The target is a bacterial organic solvent tolerance-like N-terminal domain-containing protein.

Target sequence: MISWKLMFYKLLFLILFPLSAFAQEYEITSENIEINTDLNTISYENKVFFSSENIKFSADELKLNQNNDSFTAIGTPIKITFFDGSEFIEGEAEIIQIDSEKLVLSKNVSVIKSGNKINSEKMVVKLKKNDKS

Starting binder sequence: SSRRKVKINLRIRPKDGGPYKYRAEFQRLLLRLLRRIARALENGDERRARRIIRRLKRILRAEGLEVDIEIEVD

Predicted structure:
Amino acid sequence: MISWKLMFYKLLFLILFPLSAFAQEYEITSENIEINTDLNTISYENKVFFSSENIKFSADELKLNQNNDSFTAIGTPIKITFFDGSEFIEGEAEIIQIDSEKLVLSKNVSVIKSGNKINSEKMVVKLKKNDKS
Amino acid sequence: SSRRKVKINLRIRPKDGGPYKYRAEFQRLLLRLLRRIARALENGDERRARRIIRRLKRILRAEGLEVDIEIEVD
């Protein structure tokens, strides 16, 4: 049995580690960035490329709303690769929205899954944590 | 004194034409500095605000970035 003091140090150590750095790091490339402290937004304009572990896309514009940690992208079209929980999917859409729970593709959506082309006006993809249970 | 609201709009572009890779850690640094500027101005500490603005501009220039800062105090 781990002593009470050693267990306390392990608990404190976990509290001090930022969990977001583990799972949600991303890189964004663009020509322009605009940061607005009143709206609490960051806007990326022109030749935008977003890259994370499970989602990569190119877009014309990308906006981060820091009030709810959500991304909204627009493109003509956006070209995206994303992990749907079982495989990486390639697709296109004109609008993409991302938050901690889901990826939403909207307007002229086209994806290829297992060699099959699927067309839609909207597609919702639940984002799963890498949870071993 | 009166309650002040400080709004900052920061526009950034690469000096040599984009694109630039905005890593999440770098974005967090920029946001932290902007919030410190806003707090300094809200407290009437203009000297501190100017010092932080100079630091922000120095960091951005070291990365090859041009900056335009607009600050509104109500």
């Amino acid at each position: 049995m781990i002593s009470w003091k050693l267990m306390f140090y392990k608990l404190l150590f976990l509290i001090l580690f930022p969990l977001s750095a583990f799972a949600q790091e991303y890189e964004i490339t663009s020509e322009n960035i605009e940061i607005n402290t009143d709206l609490n937004t960051i806007s990326y304009e022109n030749k935008v490329f977003f890259s994370s572990e499970n989602i990569k896309f190119s877009a014309d514009e990308l906006k981060l709303n820091q009030n709810n940690d959500s991304f909204t992208a627009i493109g003509t079209p956006i070209k995206i690769t994303f992990f749907d929980g079982s495989e990486f999917i390639e697709g296109e859409a004109e609008i993409i929205q991302i938050d901690s729970e889901k990826l939403v593709l909207s307007k002229n959506v086209s994806v290829i899954k297992s060699g099959n082309k699927i067309n839609s006006e909207k597609m919702v993809v639940k984002l799963k944590k890498n949870d071993k249970s | 004194s009166s309650r002040r609201k400080v709004k900052i709009n920061l526009r950034i572009r690469p000096k040599d034409g984009g694109p630039y890779k905005y890593r999440a850690e770098f974005q967090r640094l920029l946001l932290r500095l902007l919030r410190r500027i806003a707090r300094a101005l809200e407290n009437g500490d203009e000297r501190r605000a100017r010092r932080i603005i100079r630091r922000l501009k120095r960091i951005l220039r070291a990365e090859g970035l041009e900056v335009d800062i607009e600050i509104e105090v109500d």

All structures and changes in binding described here are computed predictions, not laboratory measurements.

## Design 1: Leu34→Tyr

The starting binder is the first template, the best design so far on which edits are made. Its Leu34, in the first helix, rests against target Ile35 and Thr37. Leu34→Tyr is predicted to be damaging and is dropped. The tyrosine keeps these contacts and adds hydrogen bonds to Thr37, but binder Leu31 replaces Leu30 against target Ile35. The larger ring may shift the helix enough to outweigh the new bonds.

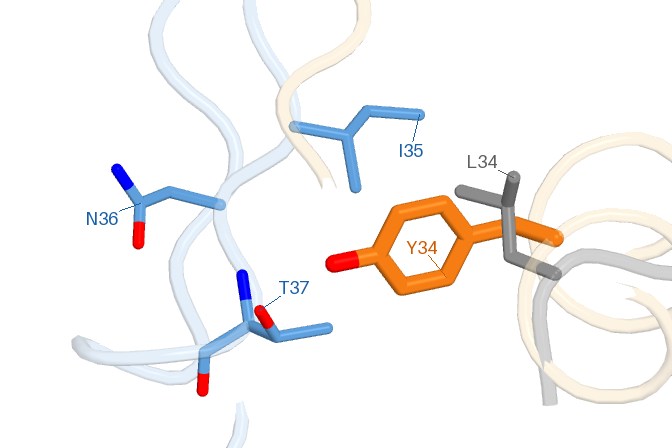
Leu34→Tyr is shown with the old side chain in gray, the new one in orange, and target Ile35, Asn36 and Thr37 in blue. These views use one predicted model apiece and draw its polar contacts as dashes; a bond that most other predictions lack is treated as absent in the text.

## Design 2: Gly18→Glu and Tyr20→Lys

Both edits fall in a binder loop, where Gly18 makes no lasting contact and Tyr20 forms a backbone hydrogen bond with target Ser30. The pair is predicted to be damaging, so the template stands. Lys20 keeps the bond and Glu18 finds no partner. Binder Pro14 and Pro19 gain contact with target Glu31, while binder Ile12 loses its packing against target Ile33. The loop may rearrange at the strand's expense, though neither edit can be singled out.

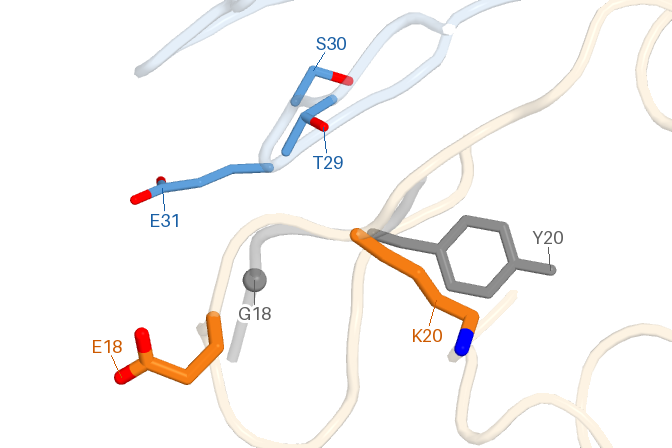
Tyr20→Lys and Gly18→Glu are shown with target Thr29, Ser30 and Glu31.

## Design 3: Pro19→Thr

Pro19, in the same binder loop, lies against target Thr29 and Ser30. Replacing it with threonine is predicted to be advantageous, and this design becomes the template. Thr19 retains those contacts and also reaches target Glu31. A small polar residue, free of proline's backbone constraint, probably settles more easily against this polar stretch.

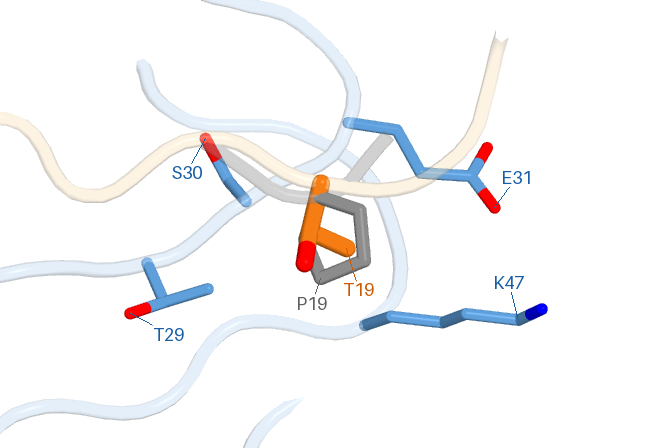
Pro19→Thr appears beside target Thr29, Ser30, Glu31 and Lys47.

## Design 4: Arg23→Lys

Binder Arg23, just before the first helix, forms a salt bridge with target Glu27. Arg23→Lys is predicted to be tolerated, with no clear change, and is not carried forward. The lysine touches Glu27 but does not form the bridge despite its positive charge. This suggests that the ion pair contributes little.

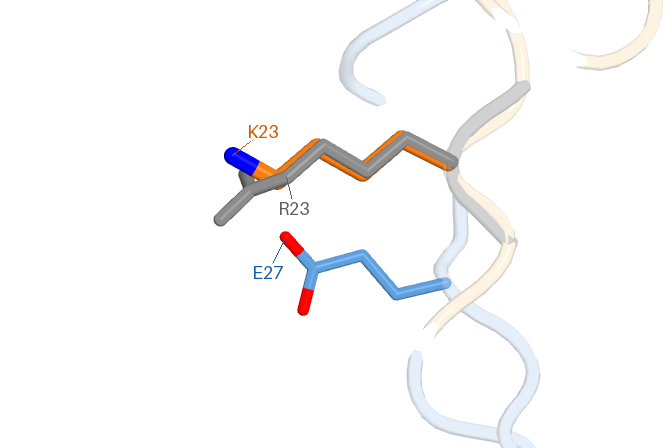
Arg23→Lys is shown near target Glu27, with the old binder overlaid on the new pose.

## Design 5: Lys21→Leu

The binder's loop residue Lys21 also forms a salt bridge with target Glu27 and lies against it. Leucine here is predicted to be tolerated but brings no gain, leaving the template unchanged. Leu21 keeps the contact without the charge pairing. Its hydrocarbon side chain may stand in for the nonpolar stem of lysine.

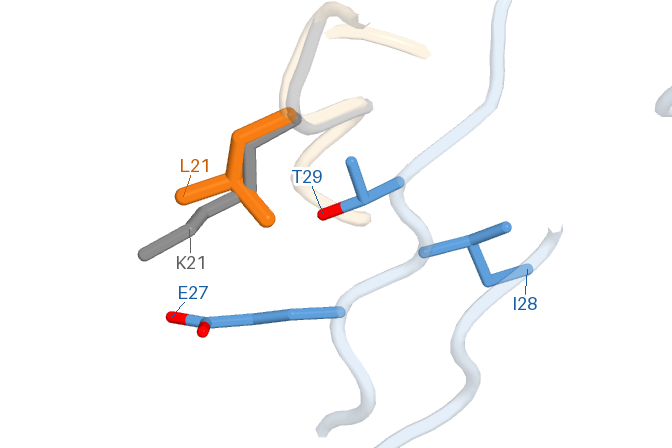
Lys21→Leu is drawn with target Glu27, Ile28 and Thr29.

## Design 6: Lys21→Glu and Glu46→Tyr

Lys21→Glu reverses the charge facing target Glu27, and Glu46→Tyr alters a position in the binder's second helix that has no stable target contact. Together they are predicted to be damaging and are discarded. Glu21 places a negative charge close to Glu27, while Tyr46 stays out of contact. Since simply removing the positive charge is tolerated, repulsion is the likely cause, although an effect of Tyr46 is not excluded.

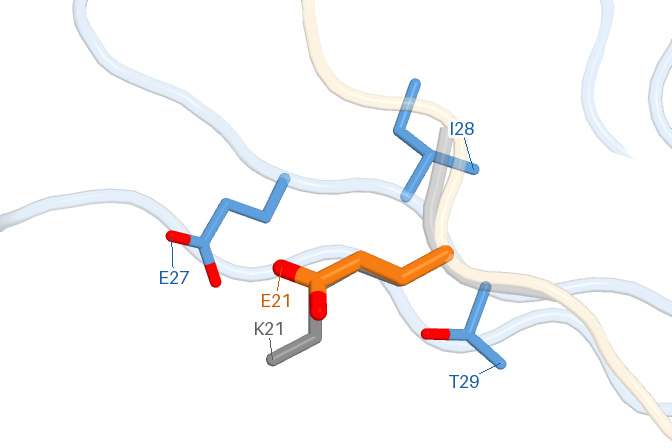
Lys21→Glu is shown with target Glu27, Ile28 and Thr29.

## Design 7: Arg23→His

Arg23→His puts a shorter, mostly uncharged side chain in place of the binder arginine that pairs with target Glu27. The edit is predicted to be neutral, and the template is retained. His23 touches Glu27 and hydrogen-bonds to it. As with lysine, another kind of contact appears able to replace the salt bridge.

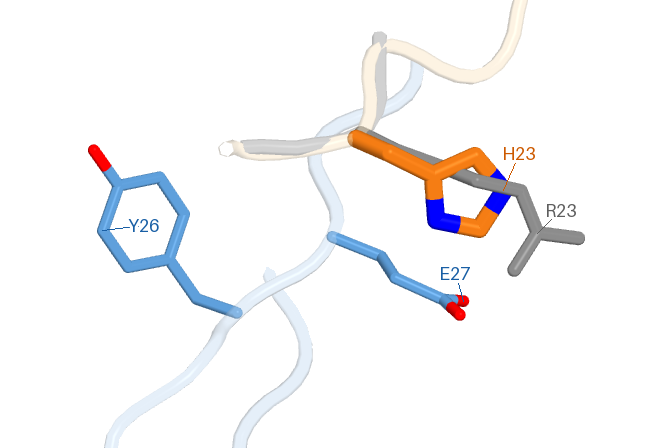
Arg23→His appears with target Tyr26 and Glu27.

## Design 8: Ile8→Val

In the binder's first strand, Ile8 hydrogen-bonds through its backbone to target Thr37 and also packs against it. Shortening it to valine is predicted to be damaging, so isoleucine stays. The backbone bonds survive but the packing disappears, and a hydrogen bond from binder Arg35 to target Asn40 does not make up for it. Valine is probably too short to fit snugly against Thr37.

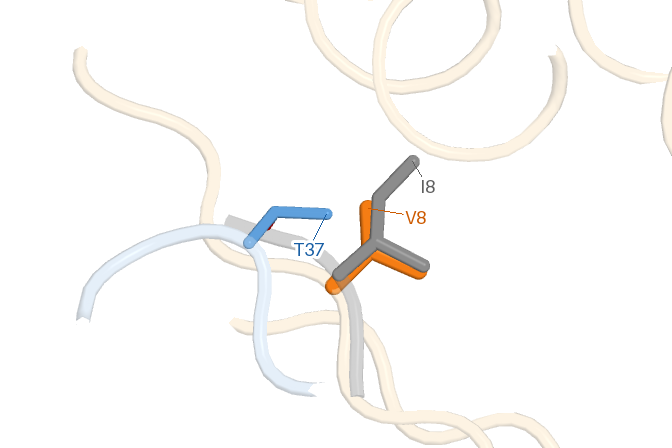
Ile8→Val is shown beside target Thr37.

## Design 9: Lys5→Arg and Lys21→Ile

In the template, Lys5 of the first strand forms a salt bridge with target Asp38, as Lys21 does with target Glu27. The combined edits are predicted to be tolerated without benefit and are not kept. Arg5 preserves its bridge, while Ile21 only touches Glu27. The result agrees with design 5 in suggesting that binder position 21 needs no positive charge.

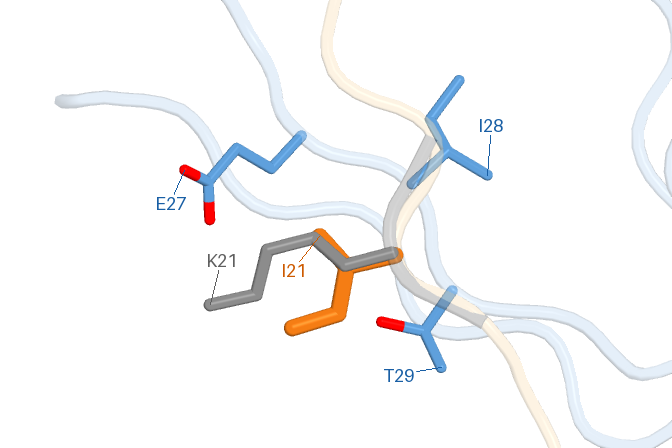
Lys21→Ile is shown with target Glu27, Ile28 and Thr29, with the old binder superimposed on the new pose.

## Design 10: Leu10→Trp

Leu10, in the binder's first strand, meets target Ile35 through both backbone hydrogen bonding and packing. Leu10→Trp is predicted to be severely damaging and is rejected. Trp10 keeps those interactions, but its neighbors change. Binder Ile8 loses a hydrogen bond to target Thr37, and binder Asn9 leaves target Glu34 to bond with target Asn36. The bulky indole likely distorts the pairing between the binder and target strands.

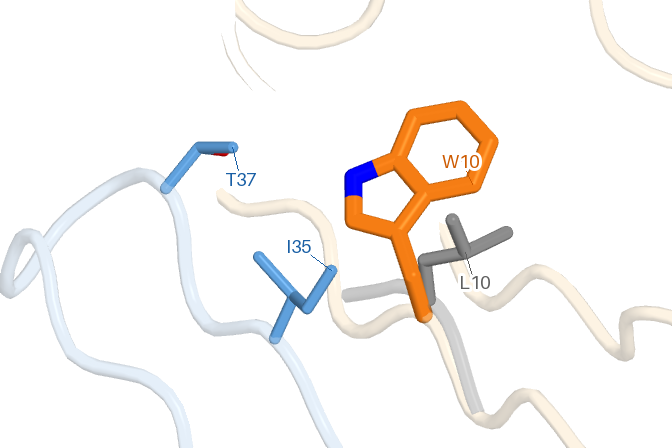
Leu10→Trp is drawn with target Ile35 and Thr37.

## Design 11: Leu10→Phe and Ala24→Val

These edits enlarge binder Leu10, which sits against target Ile35, and binder Ala24, a first-helix residue that only grazes target Tyr26. The combination is predicted to be damaging, and neither edit is kept. Phe10 holds the contacts with Ile35, and Val24 makes fuller contact with Tyr26, so the contacts do not explain the decline. Crowding by an aromatic ring at position 10 would fit design 10, but that edit is not isolated here.

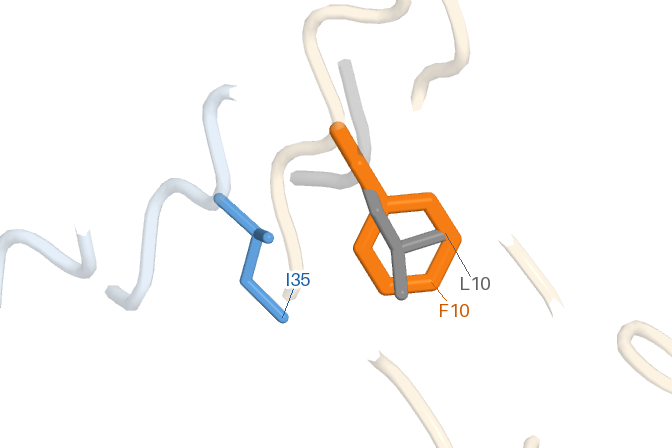
Leu10→Phe is shown next to target Ile35.

## Design 12: Ile8→Phe

Ile8→Phe introduces a ring where the binder strand touches and hydrogen-bonds to target Thr37. The predicted effect is damaging, and the template stands. Phe8 maintains the interactions with Thr37, but nearby binder Leu10 loses its packing against target Ile35. With valine also unfavorable, position 8 seems to need enough bulk to reach the target without displacing its neighbor.

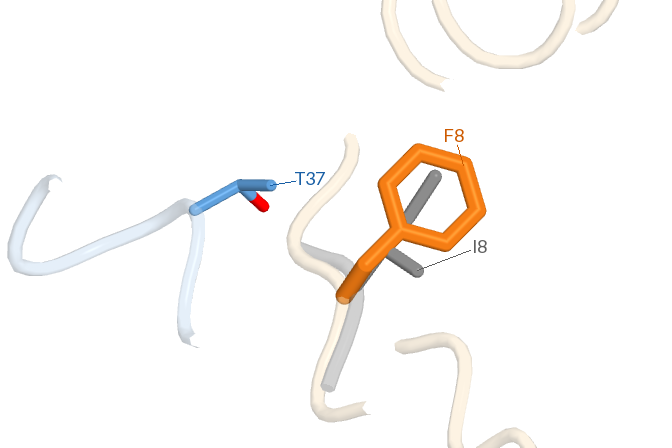
Ile8→Phe appears beside target Thr37.

## Design 13: Arg35→Ser

Binder Arg35, in the first helix, hydrogen-bonds to target Asn40 in some designs but has no persistent partner in the template. Serine is predicted to be tolerated, with no clear change, and is not adopted. Ser35 likewise makes no stable contact, while binder Gln27 gains one with target Ile42. The occasional bond from arginine appears dispensable.

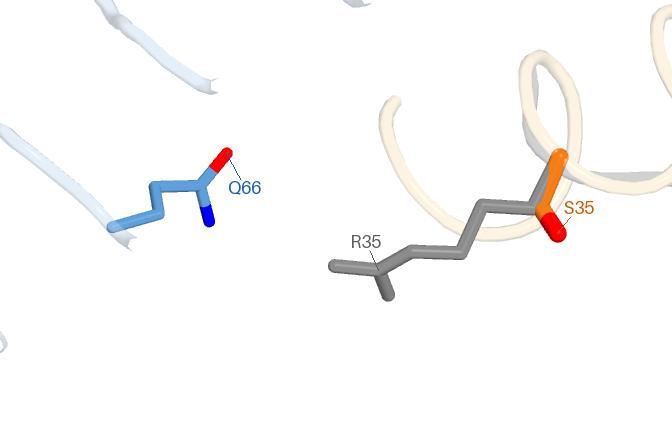
Arg35→Ser is shown with target Gln66.

## Design 14: Leu10→Phe and Ala24→Arg

Phenylalanine again replaces binder Leu10 opposite target Ile35, now with arginine replacing the binder Ala24 that brushes target Tyr26. This pair is predicted to be strongly damaging and is dropped. Phe10 keeps the Ile35 contacts, while Arg24 lies against Tyr26 and hydrogen-bonds to the backbone of target Phe22 and Gln24. Design 11 differs only at position 24, so arginine appears less suitable than valine alongside Phe10. The added contacts do not show why.

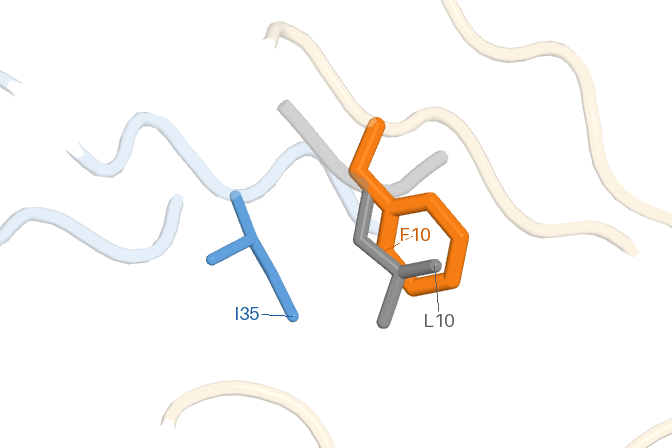
Leu10→Phe is drawn with target Ile35.

## Design 15: Asn9→Leu and Tyr22→Trp

Asn9, in the binder's first strand, touches and hydrogen-bonds to target Glu34. Tyr22, in the binder loop, pairs its backbone with target Ile28 and lies against target Ile33 and Tyr44. Editing both is predicted to be advantageous, and this design, which retains Thr19, becomes the template.

Leu9 gives up the hydrogen bond but spans target Glu34 and Asn36. Trp22 keeps the tyrosine's interactions and adds contact with target Thr29 and a hydrogen bond to target Ser30. Binder Gln27 also reaches target Ile33. The indole may cover the hydrophobic patch more fully while bonding at its polar edge, and leucine may improve packing across the strands. The gain cannot be assigned to either edit alone.

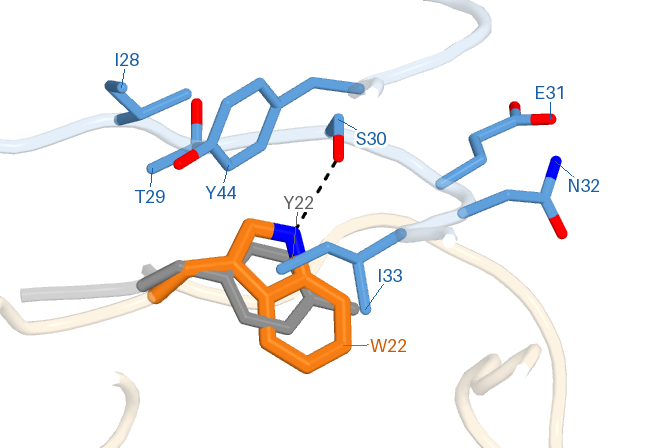
Tyr22→Trp is shown among target residues including Ile28, Thr29, Ser30, Ile33 and Tyr44.

## Design 16: Ser2→Asn and Ile12→Val

Ser2, near the binder's N-terminus, has no lasting target contact, whereas Ile12 in the first strand pairs its backbone with target Ile33 and rests against it. The two edits are predicted to be neutral together, leaving the template in place. Asn2 remains unengaged, and Val12 preserves the interactions with Ile33. The smaller branched side chain apparently suffices here.

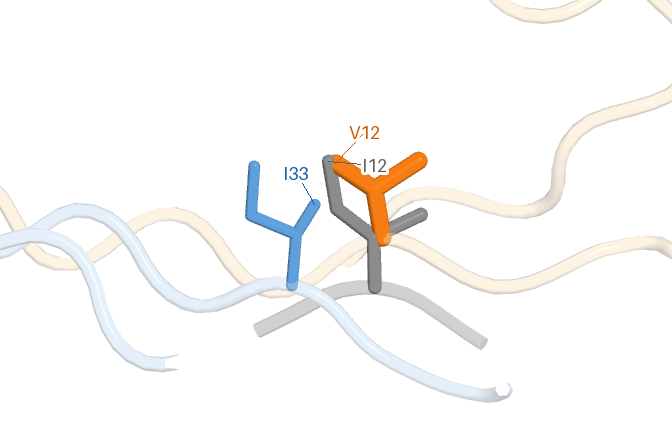
Ile12→Val is shown beside target Ile33.

## Design 17: Leu9→Pro

Leu9→Pro changes the binder strand residue that lies across target Glu34 and Asn36. It is predicted to be severely damaging, and leucine is retained. Pro9 makes only marginal contact with target Glu34 and Ile35. Binder Ile8 loses its backbone hydrogen bonds to target Thr37, and binder Lys7 its salt bridge with target Asp38. Proline restricts the backbone and lacks an amide hydrogen, so it probably peels this end of the strand away from the target.

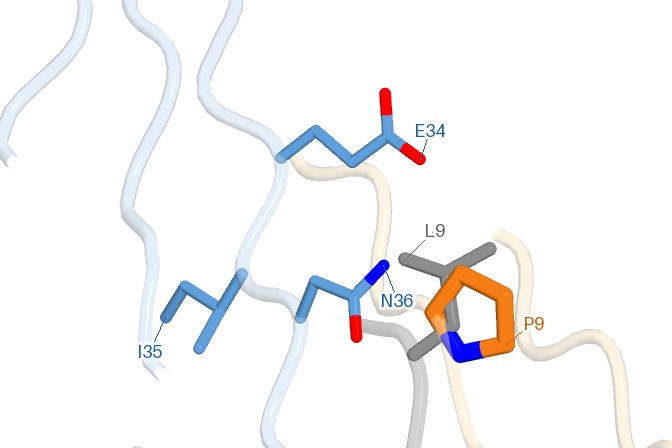
Leu9→Pro appears with target Glu34, Ile35 and Asn36.

## Design 18: Ile12→Val

Ile12→Val is now made alone, at the binder strand position paired with target Ile33. The edit is predicted to be tolerated, with no advantage, and is not carried forward. Val12 again keeps both the backbone bonding and the packing. Unlike position 8, this site seems to stay within reach of the target after losing a methyl group.

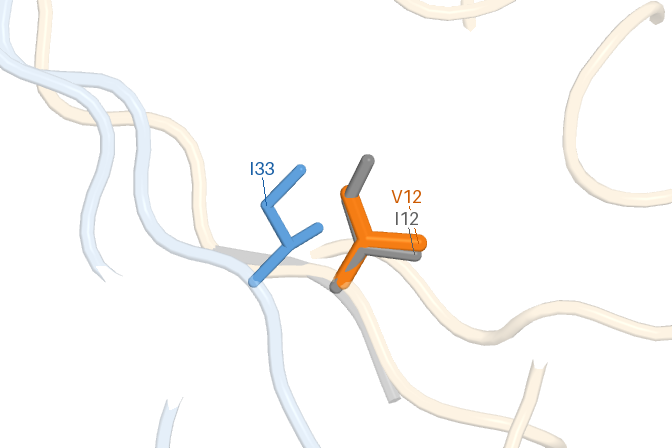
Ile12→Val is drawn with target Ile33.

## Design 19: Lys21→His and Leu34→Asp

In the template, loop residue Lys21 forms a salt bridge with target Glu27 and touches target Thr29, while helix residue Leu34 meets target Ile35 and Thr37. The paired edits are predicted to be tolerated, with no net change, so the template stays. His21 contacts Glu27 and Thr29 without the bridge, and Asp34 touches only Thr37. Binder Lys7 loses its bridge to target Asp38, but binder Leu31 gains contact with target Ile35 and Ile42, which may compensate. Tyrosine's penalty at position 34 may thus reflect its bulk more than the loss of leucine.

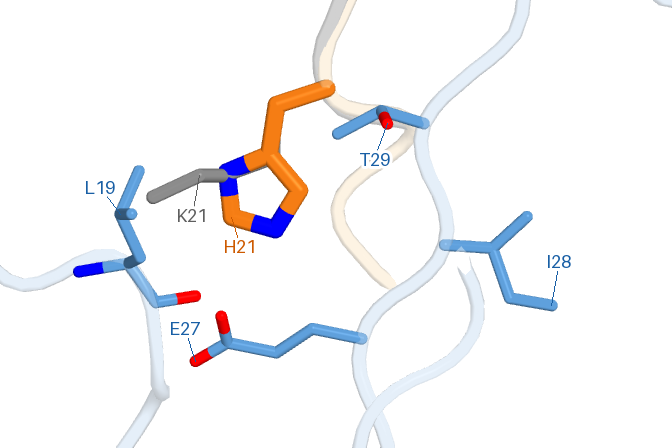
Lys21→His is shown with target Leu19, Glu27, Ile28 and Thr29, with the old binder overlaid on the new pose.

## Resulting design and target preferences

Design 15 is the best overall, carrying Asn9→Leu, Pro19→Thr and Tyr22→Trp. Its predicted binding is far better than that of the starting binder, and its interface is modelled with confidence.

Final binder sequence: SSRRKVKILLRIRPKDGGTYKWRAEFQRLLLRLLRRIARALENGDERRARRIIRRLKRILRAEGLEVDIEIEVD

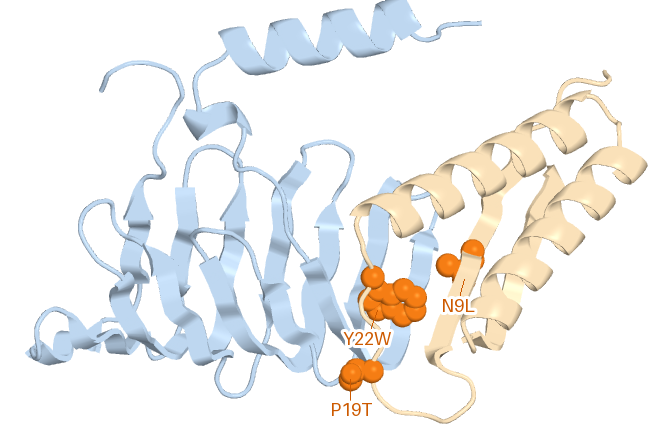
The whole complex is shown with the target in pale blue, the binder in pale orange, and the side chains from Asn9→Leu, Pro19→Thr and Tyr22→Trp as orange spheres.

The predictions favor a binder that pairs its backbone with the target in two places: binder residues 8 to 12 along target Ile33 to Thr37, and binder residues 20 and 22 with target Ser30 and Ile28. The strand does best with medium-sized aliphatic side chains, namely isoleucine at position 8, leucine at 10, and isoleucine or valine at 12. In the loop, threonine is preferred to proline at 19. Tryptophan at 22, over target Ile33 and Tyr44, is favored together with leucine at 9. Binder Lys7 and Arg11 supply salt bridges, and Gln27 and Leu30 add contacts from the helix, but their importance is untested.

Binder positions 21 and 23 accept several side chains, and either can give up its salt bridge with target Glu27, although a negative charge at 21 is probably best avoided. The predictions most strongly disfavor proline at 9 and tryptophan at 10, and both designs with phenylalanine at 10 also fare poorly. Valine or phenylalanine at 8 and tyrosine at 34 are unfavorable as well. Added contacts alone do not ensure a predicted gain, and the favored designs extend the interface while leaving the strand pairing and its close aliphatic packing intact.